# Substitutions in an antibody Fv against a tetratricopeptide repeat protein

The target is a bacterial tetratricopeptide repeat-containing protein.

Target sequence: MHERLQAALDALAQGDWQGAHDIAQDDPSPEGAWMHAHLHRLEGDEGNAAYWYRRAGRDPFPGTPEEEAAALREATGGGI

Starting Fv, numbered sequentially along each chain: VH: QVQLVQSGAEVKKPGSSVKVSCKASGYSFSIFPISWVRQAPGQGLEWMGRIVPLYDTANYAQKFQGRVTITADKSTSTAYMELSSLRSEDTAVYYCARERWPSRSGSYLDYWGQGTTVTVSS VL: QSVLTQPPSASGTPGQRVTISCSGSSSLMGRSSINWYQQLPGTAPKLLIYDNNKRARGVPDRFSGSKSGTSASLAISGLQSEDEADYYCAALDSSLLAWVFGGGIKLTVL

Structure prediction before any mutation:
Amino acid sequence: MHERLQAALDALAQGDWQGAHDIAQDDPSPEGAWMHAHLHRLEGDEGNAAYWYRRAGRDPFPGTPEEEAAALREATGGGI
Amino acid sequence: QVQLVQSGAEVKKPGSSVKVSCKASGYSFSIFPISWVRQAPGQGLEWMGRIVPLYDTANYAQKFQGRVTITADKSTSTAYMELSSLRSEDTAVYYCARERWPSRSGSYLDYWGQGTTVTVSS
Amino acid sequence: QSVLTQPPSASGTPGQRVTISCSGSSSLMGRSSINWYQQLPGTAPKLLIYDNNKRARGVPDRFSGSKSGTSASLAISGLQSEDEADYYCAALDSSLLAWVFGGGIKLTVL
Repeated sequence: MHERLQAALDALAQGDWQGAHDIAQDDPSPEGAWMHAHLHRLEGDEGNAAYWYRRAGRDPFPGTPEEEAAALREATGGGI
Repeated sequence: QVQLVQSGAEVKKPGSSVKVSCKASGYSFSIFPISWVRQAPGQGLEWMGRIVPLYDTANYAQKFQGRVTITADKSTSTAYMELSSLRSEDTAVYYCARERWPSRSGSYLDYWGQGTTVTVSS
Repeated sequence: QSVLTQPPSASGTPGQRVTISCSGSSSLMGRSSINWYQQLPGTAPKLLIYDNNKRARGVPDRFSGSKSGTSASLAISGLQSEDEADYYCAALDSSLLAWVFGGGIKLTVL
């Protein structure tokens, strides 16, 4: 589960938004929904981002997209 | 208003390097990829590479792999393209362009810099 | 390695409708949205059409785009002398994370 979300973050880091989105879309976990929200935040789709933050059980991330990417890396087990 | 302002024209000798800057304003620089596209006199548009400033990661067209380096400085909202081992065929106008972050409906280059003429001679 | 192909030139007279074409492999065309860029002489390219058929901000509705099969088209109705320019189709090839531009087509308004 977390290994796939780390792969999604790796894909996104290479500029592969679609590859990251495909992985996040198929992940039912709260971290998957958070990743999904982050992706819509990056593309500027605030409505979809808000939906997926709610699905993750979270408020919209209060920091920058850079800080959010780091927080997602941490939460998916890269630094547990 | 979004702007991409590029550094001025350059005249270079074969074998040297050139580094072109692209200063962005009017938007959150780190969020959107920047692509570099060149155009030789009388020729079409040729993509060279792109950078994702959010992650500081770049990828390059195969033709330029090993000769081009694309970087970004988030603190100054500036992207750079450096082309080494210059030859006369590298004479071109070099453009930076902002990419809308890729999505399911596709991506596009919505704002372009004014272009930087690089002339490689003698 | 992906390629977008355009004829080198086209022409029309003021008031006519002209169609400018772009083609690619079925795999590229099936996985990518096509954009259109206008380049007036001596200027940077400007986005006209994105996502196959959506007009960029400030682009008149006499410009329209479409994609079908292995082909994409830019149509310009009510042709005006200021439409004389080079026109490029382009796509981000998501499998390579690389932009592909057509060779460009010079439109002459007679």

All structures and effects on binding described here are computed, not measured.

## Trial 1: VH R104I and VL L97H

VH R104 grazes target W17, H21 and Q25, while VL L97 rests against target Q14 and D16. The variant is predicted to bind worse than its parent, the starting Fv. It cannot be placed reliably on the target, and neither substitution can be singled out.

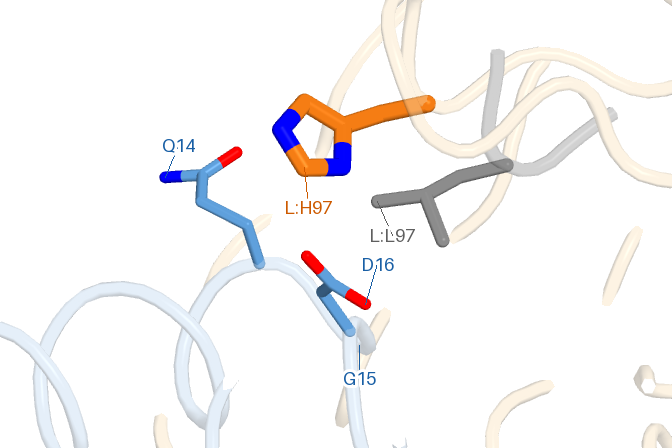
VL L97H beside target Q14, G15 and D16, with the old side chain gray, the new one orange and target residues blue. Each close-up shows one of several predicted models, with close polar atoms joined by dashes; a bond that most other predictions lack is treated as absent in the text.

## Trial 2: VH S28T and VL L97N

VH S28 makes no consistent contact, whereas VL L97 lies against target Q14 and D16. Predicted affinity falls, and the binding geometry is uncertain. Both trials so far remove this leucine, suggesting that its nonpolar surface matters.

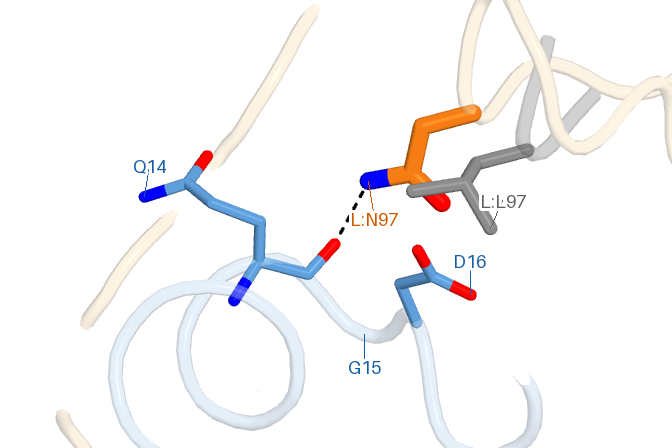
VL L97N beside target Q14, G15 and D16.

## Trial 3: VH P33I and VL S94R

Neither original residue steadily touches the target. The variant is predicted to bind better and becomes the parent. VH I33 brushes target G15, while VL R94 lies along target Q18 and forms a salt bridge with D22. Arginine's reach and positive charge plausibly explain the gain, although neither substitution is tested alone.

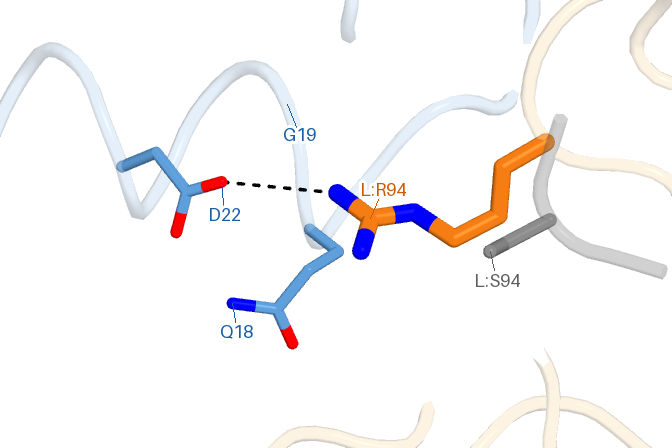
VL S94R beside target Q18, G19 and D22.

## Trial 4: VH I33V and VH Y55R

VH I33 skims target G15, and VH Y55 covers target L12, A13 and A69. Predicted affinity falls steeply, leaving no dependable model of the complex. A charged group probably suits this nonpolar patch poorly, though the valine may contribute.

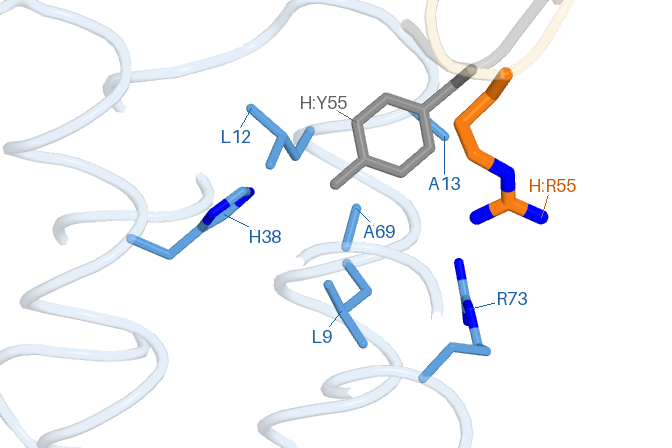
VH Y55R near target L12, A13, H38 and A69.

## Trial 5: VH Y55V

Only the tyrosine over target L12, A13 and A69 changes. The variant is predicted to bind far worse, and its placement is uncertain. Hydrophobicity alone seems insufficient: valine lacks the ring's reach and broad face.

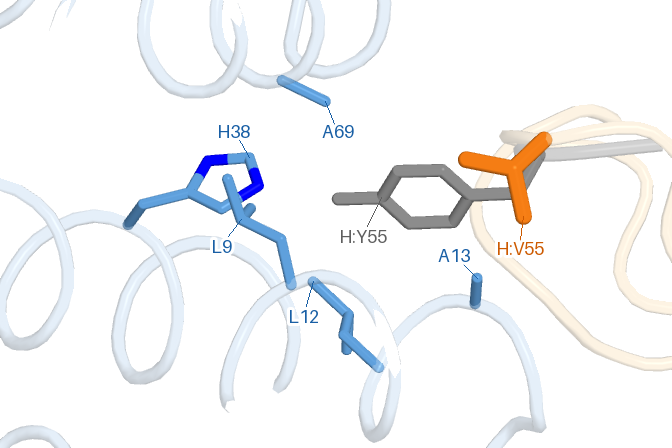
VH Y55V near target L12, A13, H38 and A69.

## Trial 6: VH P102A and VH R104K

In the parent, VH P102 lightly contacts target W17, and VH R104 forms a salt bridge with target D45. Predicted affinity rises, and both substitutions are carried forward. The salt bridge disappears, and each new residue hydrogen-bonds through its backbone to target Q18. Removing proline's constraint may let the loop settle differently, but the two effects cannot be separated.

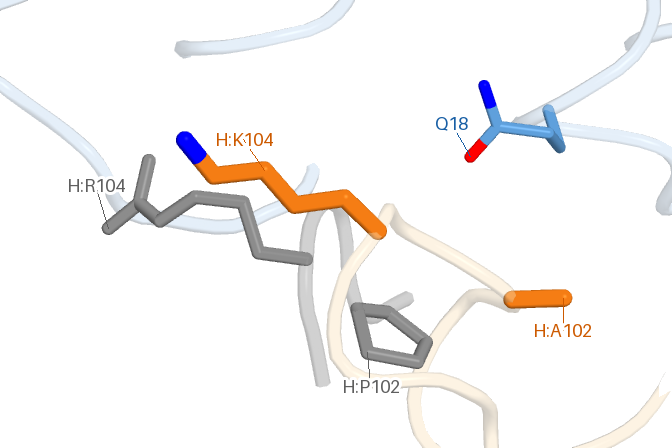
VH P102A and R104K beside target Q18, with the old binder overlaid on the new pose.

## Trial 7: VH W101R and VL L97N

VH W101 nestles among target L12, G15, W17 and L42, and VL L97 meets target Q14 and D16. The pair brings a large fall in predicted affinity. VH R101 retains only target W17, while VL N97 hydrogen-bonds to the target Q14 backbone. Lost hydrophobic packing, at either or both positions, probably outweighs contacts gained elsewhere with target G15 and E43.

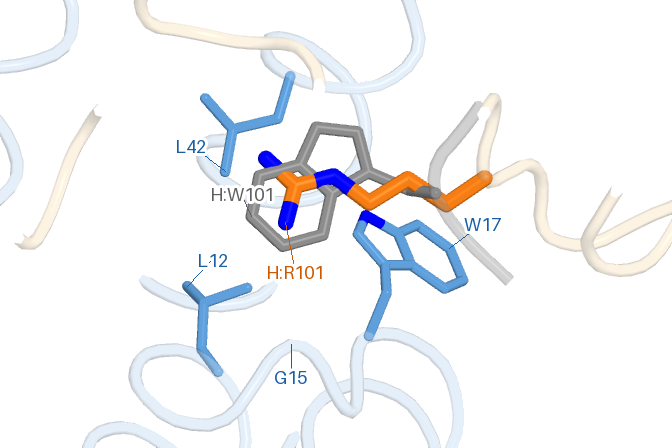
VH W101R among target L12, G15, W17 and L42.

## Trial 8: VH R50T

VH R50 hydrogen-bonds to the backbone of target Q14 and G15. With threonine, the Fv is predicted to bind worse. The new residue makes no lasting contact, presumably because it is too short to reach those carbonyls.

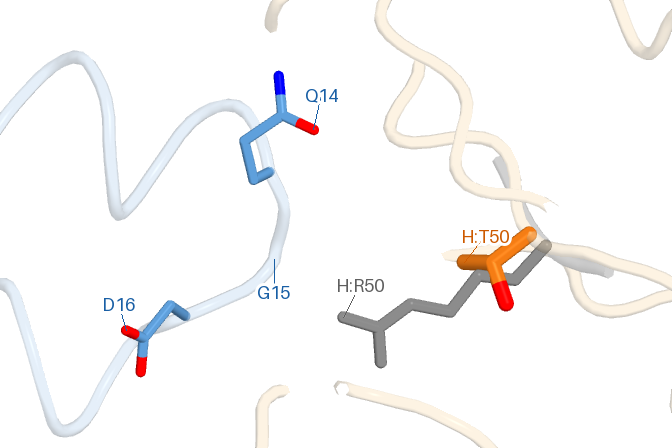
VH R50T beside target Q14, G15 and D16.

## Trial 9: VH R50Y and VH L54N

VH R50 engages the backbone of target Q14 and G15, while VH L54 sits against target L42, P65 and E66. Predicted affinity falls sharply, and no clear binding arrangement emerges. Tyrosine probably cannot reproduce arginine's hydrogen bonds, and asparagine offers less nonpolar surface than leucine; either could be responsible.

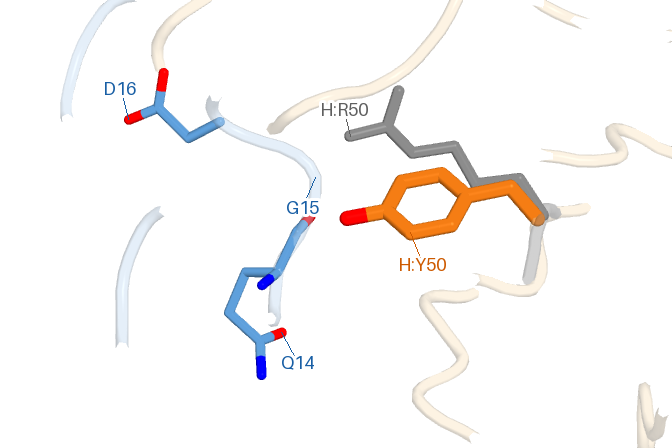
VH R50Y near target Q14, G15 and D16, with the variant overlaid on the parent's pose.

## Trial 10: VH Y55I and VL R94A

VH Y55 covers target L12, A13 and A69, and VL R94 contacts target Q18 and pairs with D22. The variant is predicted to bind far worse, with no trustworthy placement. Alanine cannot form the salt bridge, and the result again fits a need for the ring at VH 55, but their shares are unknown.

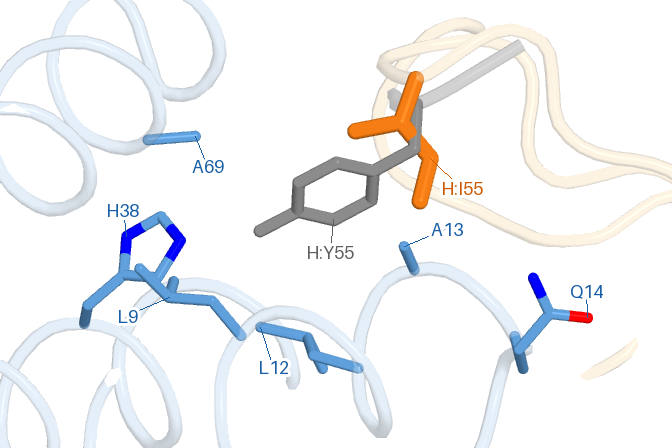
VH Y55I near target L12, A13, H38 and A69, with the variant overlaid on the parent's pose.

## Trial 11: VH R50K and VH L54K

Lysines replace the arginine bonded to target Q14 and G15 and the leucine against target L42, P65 and E66. Predicted affinity falls greatly, and the contacts are unresolved. Lysine keeps arginine's charge without its spread of hydrogen-bond donors, and at VH 54 it may be costly to bury despite the nearby glutamate.

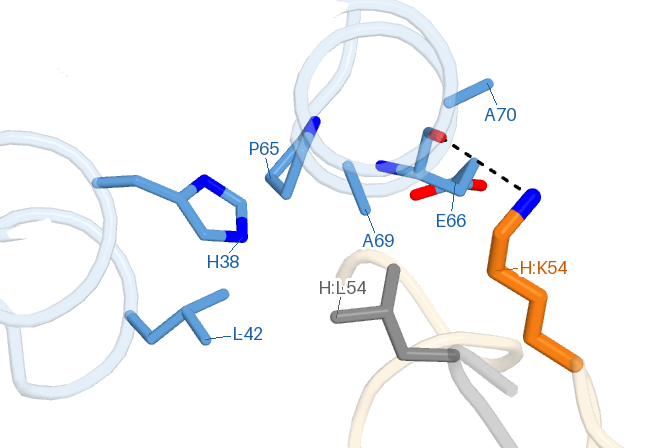
VH L54K near target L42, P65 and E66.

## Trial 12: VH K104I

VH K104 hydrogen-bonds through its backbone to target Q18. The isoleucine variant is predicted to bind far better and becomes the parent.

VH I104 presses against target W17, and its backbone bonds to target E43. VH A102 now meets target W17 and L42, and VH K74 gains a salt bridge with target E66. In exchange, VH W101 leaves target L42, and VH S103 loses target W17 and E43. A compact, branched side chain probably fits the tryptophan better than lysine does, helping the loop reseat.

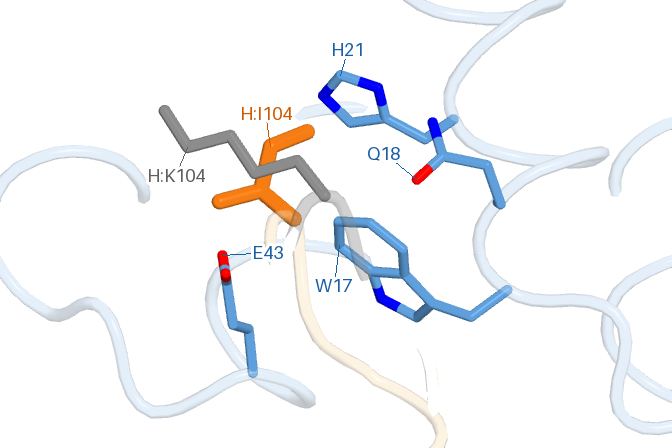
VH K104I beside target W17, Q18, H21 and E43.

## Trial 13: VH S30A and VH I33L

VH S30 grazes target E66, and VH I33 grazes target G15. Predicted affinity falls steeply. VH A30 loses its contact, while VH L33 keeps a light one. Despite gains elsewhere, VH R50 loses its bond to target G15, and VH A102 leaves target W17 and L42. The substituted residues' own contacts do not explain so large an effect.

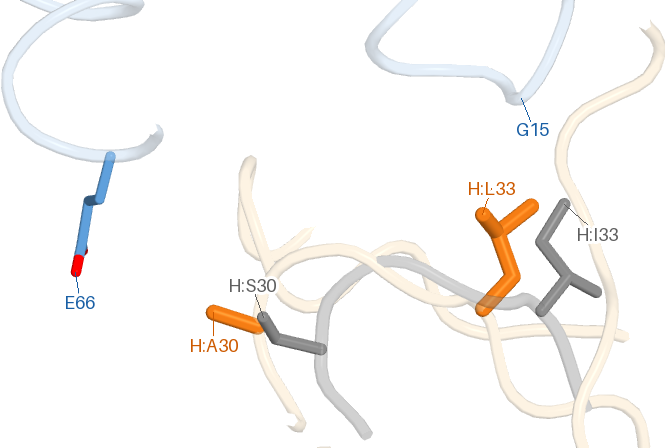
VH I33L and S30A with target G15 and E66.

## Trial 14: VH I104T

VH I104 rests on target W17, with its backbone bonded to target E43. Predicted affinity is essentially unchanged, and the parent keeps isoleucine. Threonine preserves both interactions and adds a hydrogen bond to target E43. Their shared beta-branched shape may be what counts, with the new bond merely repaying the cost of shedding water.

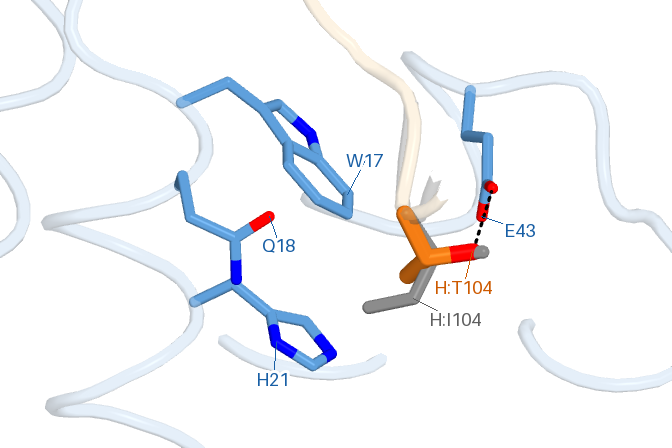
VH I104T beside target W17, Q18, H21 and E43.

## Trial 15: VH I104F

Phenylalanine replaces the same isoleucine at target W17 and E43. The Fv is predicted to bind far worse. VH F104 loses both interactions and only brushes target Q18. VH A102 also parts from target L42, and VH K74 from target E66. The ring seems too bulky to preserve the loop's fit.

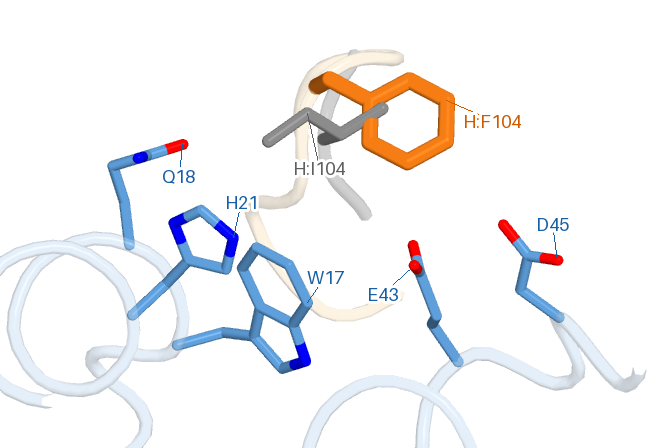
VH I104F near target W17, Q18, H21 and E43.

## Trial 16: VH R100G

VH R100 hydrogen-bonds to the backbone of target E43. Glycine produces a large fall in predicted affinity. That bond vanishes, and VH A102 and I104 lose their packing, although VH S103 regains target W17 and E43. Arginine probably anchors the loop, and glycine's flexibility may loosen it further.

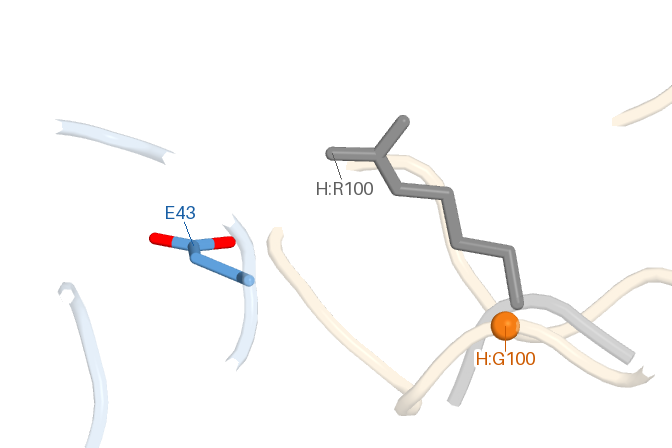
VH R100G beside target E43.

## Trial 17: VH A102V

VH A102 tucks against target W17 and L42. With valine, the Fv is predicted to bind far worse. Valine keeps these contacts and adds target E43, but VH I104 loses its backbone bond to that residue. The extra bulk may wedge the loop out of position.

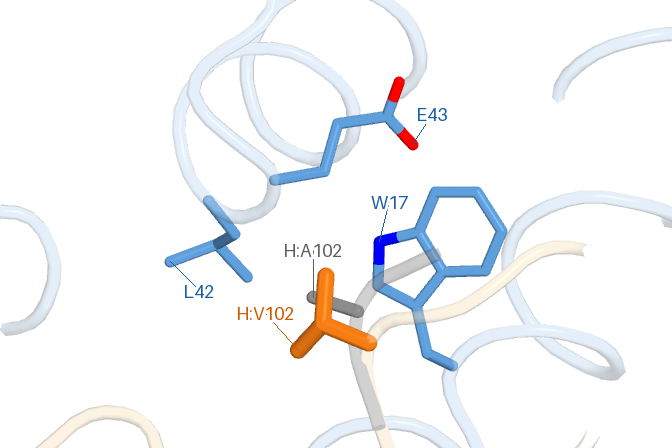
VH A102V beside target W17, L42 and E43.

## The final design and what the predictions favor

The best design is that of trial 12, which differs from the start by VH P33I, P102A and R104I and VL S94R. It is predicted to bind far better than the starting Fv, and its interface is modelled with confidence.

Final sequence: VH: QVQLVQSGAEVKKPGSSVKVSCKASGYSFSIFIISWVRQAPGQGLEWMGRIVPLYDTANYAQKFQGRVTITADKSTSTAYMELSSLRSEDTAVYYCARERWASISGSYLDYWGQGTTVTVSS VL: QSVLTQPPSASGTPGQRVTISCSGSSSLMGRSSINWYQQLPGTAPKLLIYDNNKRARGVPDRFSGSKSGTSASLAISGLQSEDEADYYCAALDRSLLAWVFGGGIKLTVL

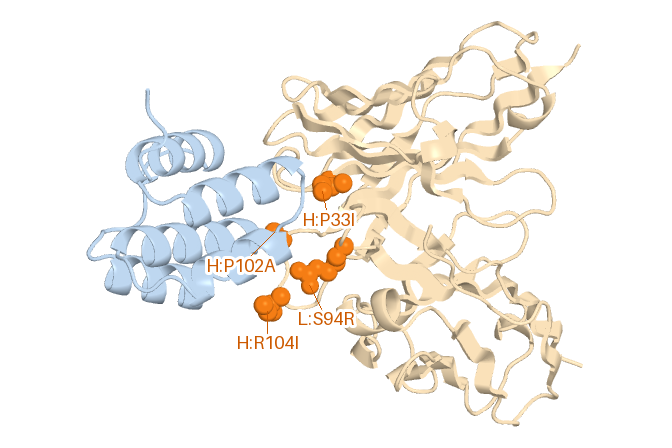
The final complex, with the target pale blue, the binder pale orange and side chains that differ from the start as orange spheres.

The predictions favor covering the target's nonpolar surface with well-fitted side chains. Tyrosine suits VH 55, over target L12, A13 and A69. Paired substitutions also support tryptophan at VH 101 against target L12 and W17, leucine at VH 54 against target L42 and P65, and leucine at VL 97 against target Q14 and D16. Around target W17, size appears decisive: alanine is favored at VH 102, and isoleucine or threonine at VH 104.

Arginine is favored where it reaches a polar partner: VH 50 at the backbone of target Q14 and G15, VH 100 at the backbone of target E43 and, less certainly, VL 94 at target D22.

The predictions disfavor shortening these arginines, putting charge on the nonpolar patches, trading the VH 55 ring for a smaller aliphatic group, combining VH S30A with I33L, and adding bulk at VH 102 or 104.